User: What chemical problem does this site on the acetolactate synthase small subunit pose for a minibinder?

The target sequence is: MKHTLSVLVEDEAGVLTRIAGLFARRGFNIESLAVGSAEQGDVSRITMVVPGDENTIEQLTKQLYKLVNVIKVQDITETPCVERELMLVKVSANAPNRAEVIELAQVFRARIVDISEDTVTIEVVGDPGKMVAILQMLAKFGIKEVARTGKIALVRESGVNTEYLKSLESKF

The starting binder is: MSKGKKYRVTVALIFDSDDEETKKEFEEMKEKAEELAEKANKEGNKKAAQEFIKEMFQMYEEFKKKNGDDLFMQILVL

This is the structural model for those sequences.
Amino acid sequence: MKHTLSVLVEDEAGVLTRIAGLFARRGFNIESLAVGSAEQGDVSRITMVVPGDENTIEQLTKQLYKLVNVIKVQDITETPCVERELMLVKVSANAPNRAEVIELAQVFRARIVDISEDTVTIEVVGDPGKMVAILQMLAKFGIKEVARTGKIALVRESGVNTEYLKSLESKF
Amino acid sequence: MSKGKKYRVTVALIFDSDDEETKKEFEEMKEKAEELAEKANKEGNKKAAQEFIKEMFQMYEEFKKKNGDDLFMQILVL
């Protein structure tokens, strides 16, 4: 089971290092960590994906709150969220195939960011489903390299997840 | 056969600034981050991945303190 945590921390020297030390000491597994400035100056948001059961997440949450600079820890795993990831994909794209690769990028609203005689590099921004879908469609050309950021997420104010919104669009 | 014992890390750094000296320092940070990732991936174990995370958080904090600009960092452990 994977959990998505949103953690707000004050930007003080050593806070993030202490969080990293906590993971090492307690042996928590980390699948991804995203950190950047939050809505207030001197505050950062960490979006982390942690494999484990509910007991693991309760323990991690309690340990995080023991750090004085941790403002808020929220398990948003089952909460409707906006999720985004950036991915770079280098694809084999010889002269016969290059037009088809570019067309696929356009269909996914991705950006071409580099071209050589036999490769195309594509920048993709979107939810995890978009990442899976575009990789599946590009596989037949030969994927040479992939770099992914992992996801960031914010809770939706609408209270409605992406799947519900897509179902409404298909009715119209 | 299980692959769950081998660890691989990647890092993405995103930063935007109009200041040329800050841009140059960001490029240096990117180069160092790539070196640290390669070092950790050469070892390929959980301890190396955890050490990479610690080094990147330290580098993130140092860059923010020195430059005062927003930096986004994301680490993936595969």

Advisor: The binder must cover a hydrophobic patch, including target Leu16, Ala20, Leu33 and Val35, while satisfying an exposed strand edge and polar neighbours such as Asp11. It presents its second helix to the patch and its second strand to the edge. All structures and outcomes here are computed, and none is confirmed by experiment.

User: What are Q50S, K64E and D70Q together likely to do to binding?

Advisor: Likely diminish it. In the starting design, binder Gln50 rests on target Ala24, Lys64 forms a salt bridge with Asp11, and loop residue Asp70 hydrogen-bonds to Ser37. The variant has no reliable placement, but Glu64 might repel Asp11.

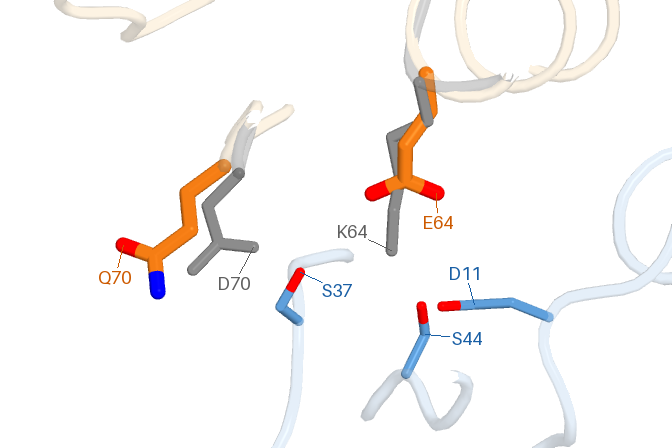
K64E and D70Q near target Asp11, Ser37 and Ser44, with old side chains gray, new ones orange and target residues blue. These views use one predicted model apiece and draw its polar contacts as dashes; the text follows the consensus of the predictions, so the two can differ.

User: Is K65H with Q74G predicted to improve on the running best?

Advisor: Yes, a large improvement, and both are carried forward. Binder position 65 makes no steady contact either way. Gly74 gives up the strand glutamine's hydrogen bonds to target Thr149, Gly150 and Lys151, while binder Leu76 gains contact with Gly150. Removing bulk may let the strand settle better, though neither substitution is tested alone.

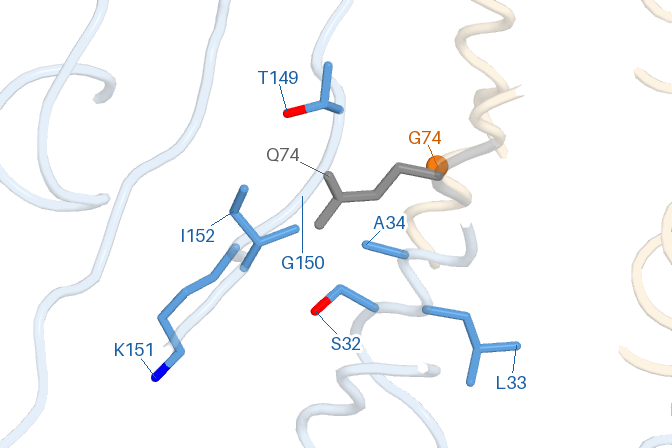
Q74G beside target Leu33, Ala34 and Thr149 through Ile152.

User: Do K64V and L71A bring about stronger binding?

Advisor: No, predicted binding weakens. Binder Val64 loses lysine's salt bridge to target Asp11 and hydrogen bond to Ser44. Loop position 71 only grazes the target either way, so losing lysine is the likelier cause.

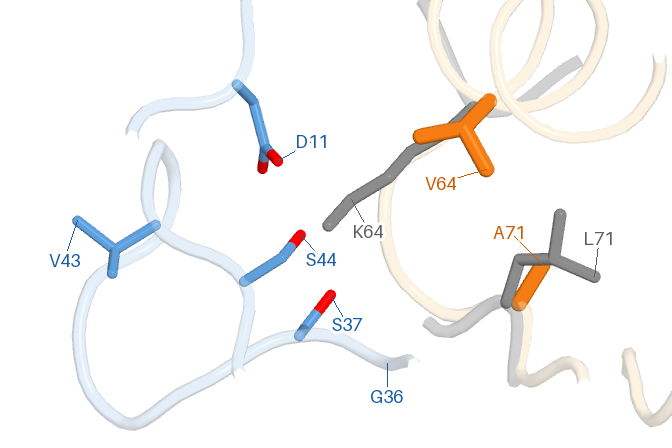
K64V and L71A near target Asp11, Ser37 and Ser44.

User: Summarise the binding consequence of Y60S, K64Q and G74F.

Advisor: Greatly reduced binding is predicted, with no dependable pose. The binder gives up Tyr60, which covers target Leu16 and Val35, and the charge facing Asp11. Phe74 may also crowd the space by Ala34 and Thr149.

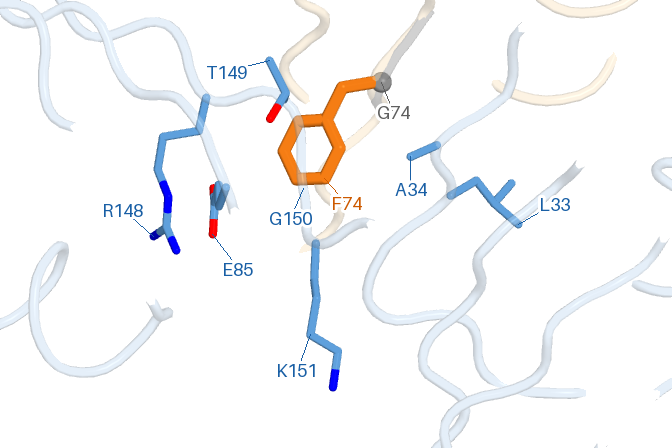
G74F laid onto the earlier design's pose, near target Leu33, Ala34 and Thr149.

User: Are K54R, F57D and E61I likely to make the binder stickier?

Advisor: No, likely far less sticky. In the running best's helix, Lys54 touches target Ala20, Phe57 sits against Leu16, Ala20 and Leu33, and Glu61 hydrogen-bonds to the backbone of Gly14 through Leu16. The variant's position is uncertain, but Asp57 would put charge on a greasy surface, and isoleucine's side chain cannot hydrogen-bond.

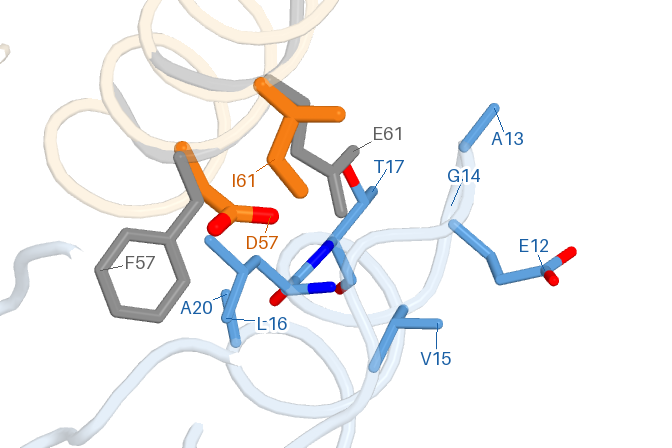
E61I and F57D laid onto the earlier design's pose, near target Gly14, Leu16, Thr17 and Ala20.

User: Do A12W, F72H and M73F improve binding?

Advisor: No, they are predicted to make it much worse. On the binder's strands, Trp12 adds contact with target Ala34, and Phe73 with Leu33. However, His72 touches only Gly36, whereas phenylalanine covers Ala34, Val35, Thr149 and Ile152. That lost hydrophobic cover may outweigh the additions.

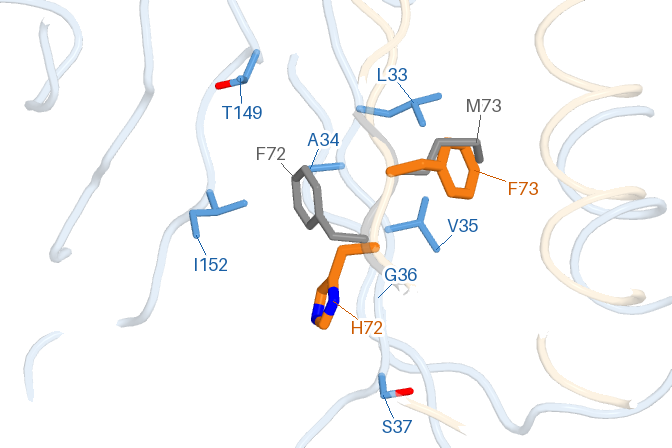
F72H and M73F near target Leu33 through Ser37, Thr149 and Ile152.

User: What are Q50T and Y60R likely to do to binding?

Advisor: Likely diminish it. Binder Thr50 still touches target Ala24. Arg60 gains a salt bridge to Asp11 but leaves Leu16, and binder Lys64 loses its bond to Ser44. The new charge pair may be a poor trade for tyrosine's packing.

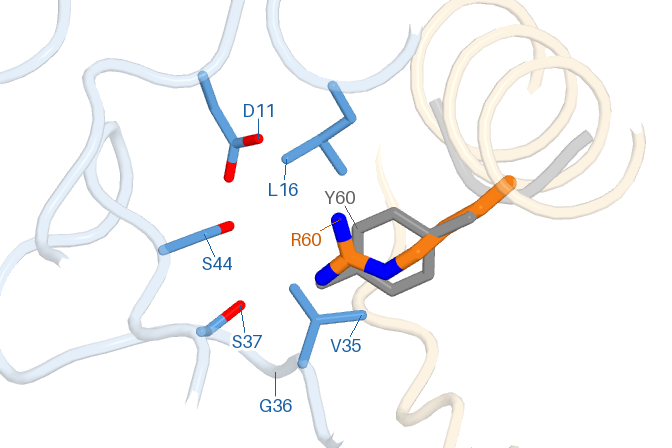
Y60R near target Asp11, Leu16, Val35 and Ser44.

User: Is K54V with E61D predicted to improve on the running best?

Advisor: Yes, an improvement, and both are kept. Binder Val54 stays against target Ala20, a natural partner for a small nonpolar group. The shorter Asp61 holds Gly14 and Thr17 but loses backbone bonds to Val15 and Leu16 and approaches the like-charged Asp11. Binder His65 now hydrogen-bonds to Asp11, which may compensate.

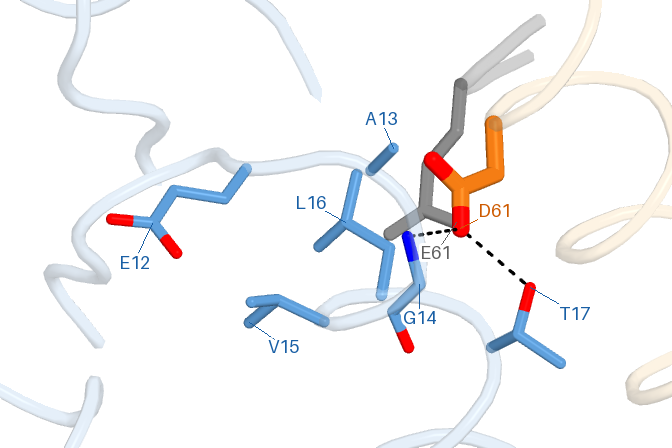
E61D beside target Gly14, Val15, Leu16 and Thr17.

User: Do I53S, L71Q and I75M bring about stronger binding?

Advisor: No, predicted binding weakens sharply, and no convincing complex emerges. In the running best, Ile53 leans on target Leu33, Ile75 pairs with that residue's backbone, and Leu71 is peripheral. Serine would remove hydrophobic bulk, and methionine may support the strand less well.

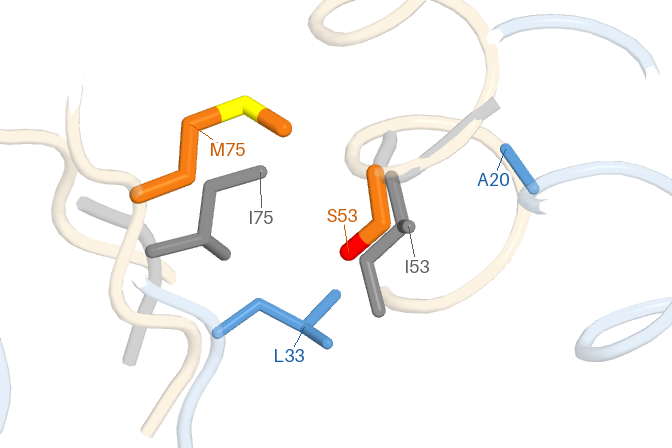
I75M and I53S laid onto the earlier design's pose, near target Ala20 and Leu33.

User: Summarise the binding consequence of T10N with M73L.

Advisor: Reduced binding is predicted. Binder Asn10 brushes target Val146 and Arg148, where threonine makes no steady contact. Leu73 preserves methionine's packing and backbone pairing with Val35. Binder Asp70 loses its bond to Ser37, but the contacts offer no clear explanation.

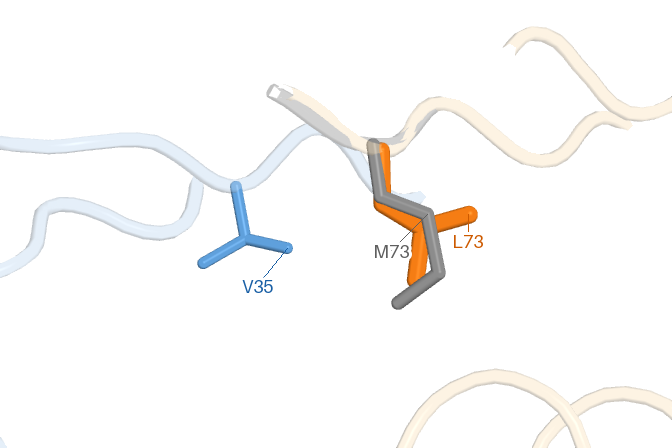
M73L beside target Val35.

User: Are H65W and F72Y likely to make the binder stickier?

Advisor: No, likely less sticky. Binder Trp65 keeps contact with target Ala13 but loses histidine's bonds to Asp11. Tyr72 gains a hydrogen bond to the Thr149 backbone while giving up Val35 and Ile152. Either loss could matter.

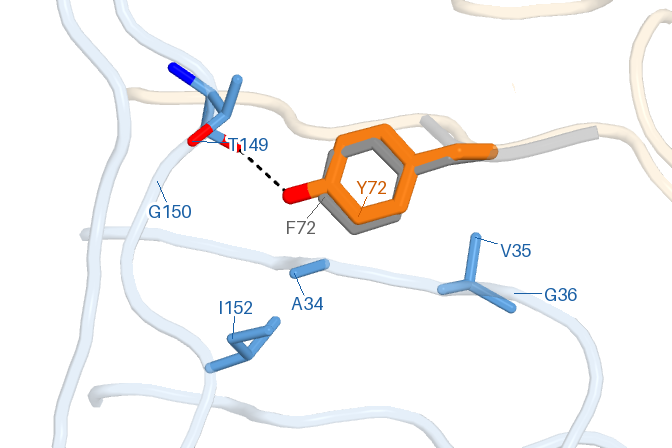
F72Y near target Ala34, Val35, Thr149 and Ile152.

User: Do I14S and I53M improve binding?

Advisor: No, they are predicted to make it worse. Binder Ser14 loses a faint contact with target Thr149, and Met53 rests on Ile30 instead of Leu33. Binder Phe72 also leaves Ile152, suggesting that nearby packing is disturbed.

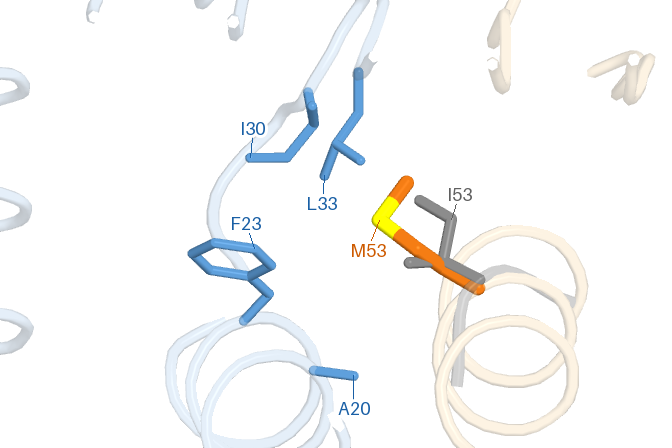
I53M near target Ala20, Phe23, Ile30 and Leu33.

User: What are V54I, Y60L and M73Y likely to do to binding?

Advisor: Likely diminish it greatly. Binder Ile54 still meets target Ala20, but Leu60 reaches neither Leu16 nor Val35. Tyr73 adds contact with Leu16, apparently without making up for the missing ring. Binder His65 also loses a bond to Asp11.

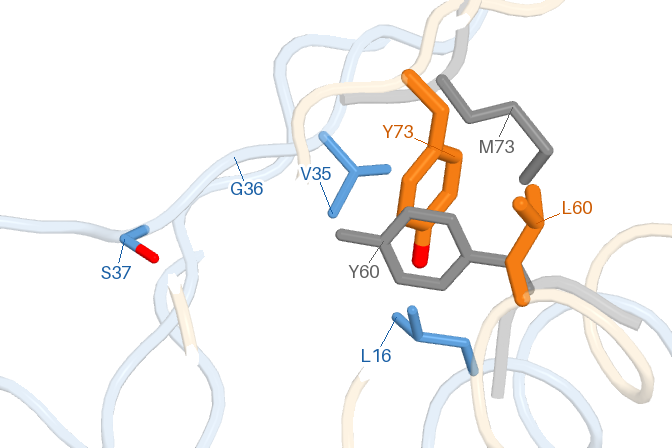
M73Y and Y60L near target Leu16 and Val35.

User: Is I53N with H65N predicted to improve on the running best?

Advisor: No, a large step backward. Binder Asn53 leaves target Leu33 and only skims Ile30, while Asn65 keeps Ala13 but loses Asp11. A polar amide probably suits the hydrophobic surface by position 53 poorly, though both substitutions may contribute.

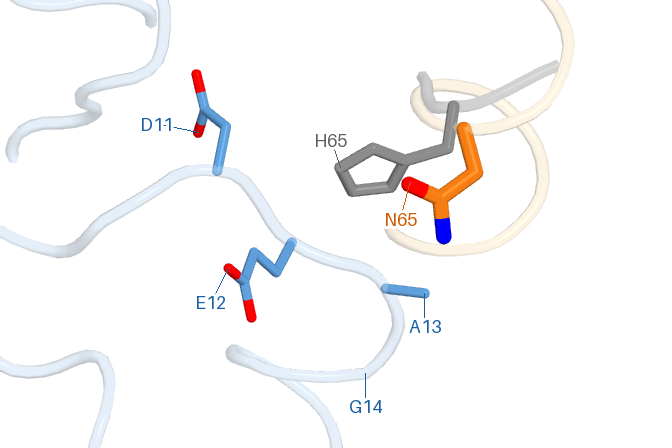
H65N beside target Asp11 through Gly14.

User: Do A12V, F57A and L76V bring about stronger binding?

Advisor: Yes, stronger binding is predicted, and all three are kept. Binder Val12 extends its contact from target Thr149 to Ala147 and Arg148, while Val76 keeps Arg148 but leaves Gly150. Ala57 gives up Ala20 and Leu33, retains Leu16 and gains a backbone hydrogen bond to Thr17. Binder Gln50 now bonds to the Ile30 backbone, so less bulk may let the helix reseat.

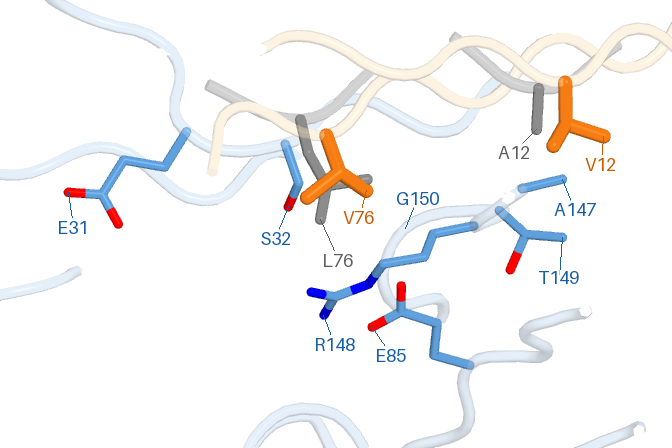
L76V and A12V near target Ala147, Arg148, Thr149 and Gly150.

User: Which design is best overall?

Advisor: This last variant, which has a confident modelled interface and is predicted to bind far better than the start. It carries A12V, K54V, F57A, E61D, K65H, Q74G and L76V.

Its sequence is: MSKGKKYRVTVVLIFDSDDEETKKEFEEMKEKAEELAEKANKEGNKKAAQEFIVEMAQMYDEFKHKNGDDLFMGIVVL

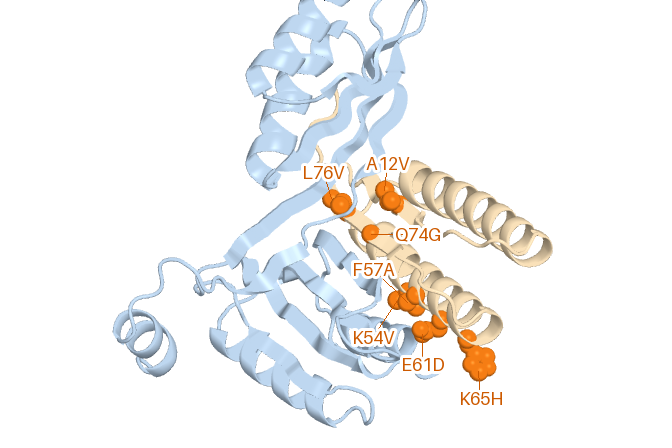
The final complex, with the target pale blue, the binder pale orange and side chains that differ from the start as orange spheres.

User: What does this target want from a binder?

Advisor: The predictions favor a strand whose Met73, Ile75 and Val77 pair with the backbone of target Val35, Leu33 and Glu31. Hydrophobic cover comes from binder Phe72 over Ala34 and Val35, Tyr60 over Leu16 and Val35, and Ile53 against Ile30. On the polar side, they favor Asp61 bonding to the backbone of target Val15 through Thr17, Lys64 opposite Asp11, and His65 beside Ala13.

Compact side chains appear to suit binder positions 12, 54, 57, 74 and 76. The predictions argue against polar residues at 53, charge at 57, and replacing Tyr60, Lys64, Phe72 or Met73. Because the substitutions come in groups, each single-position preference remains an inference.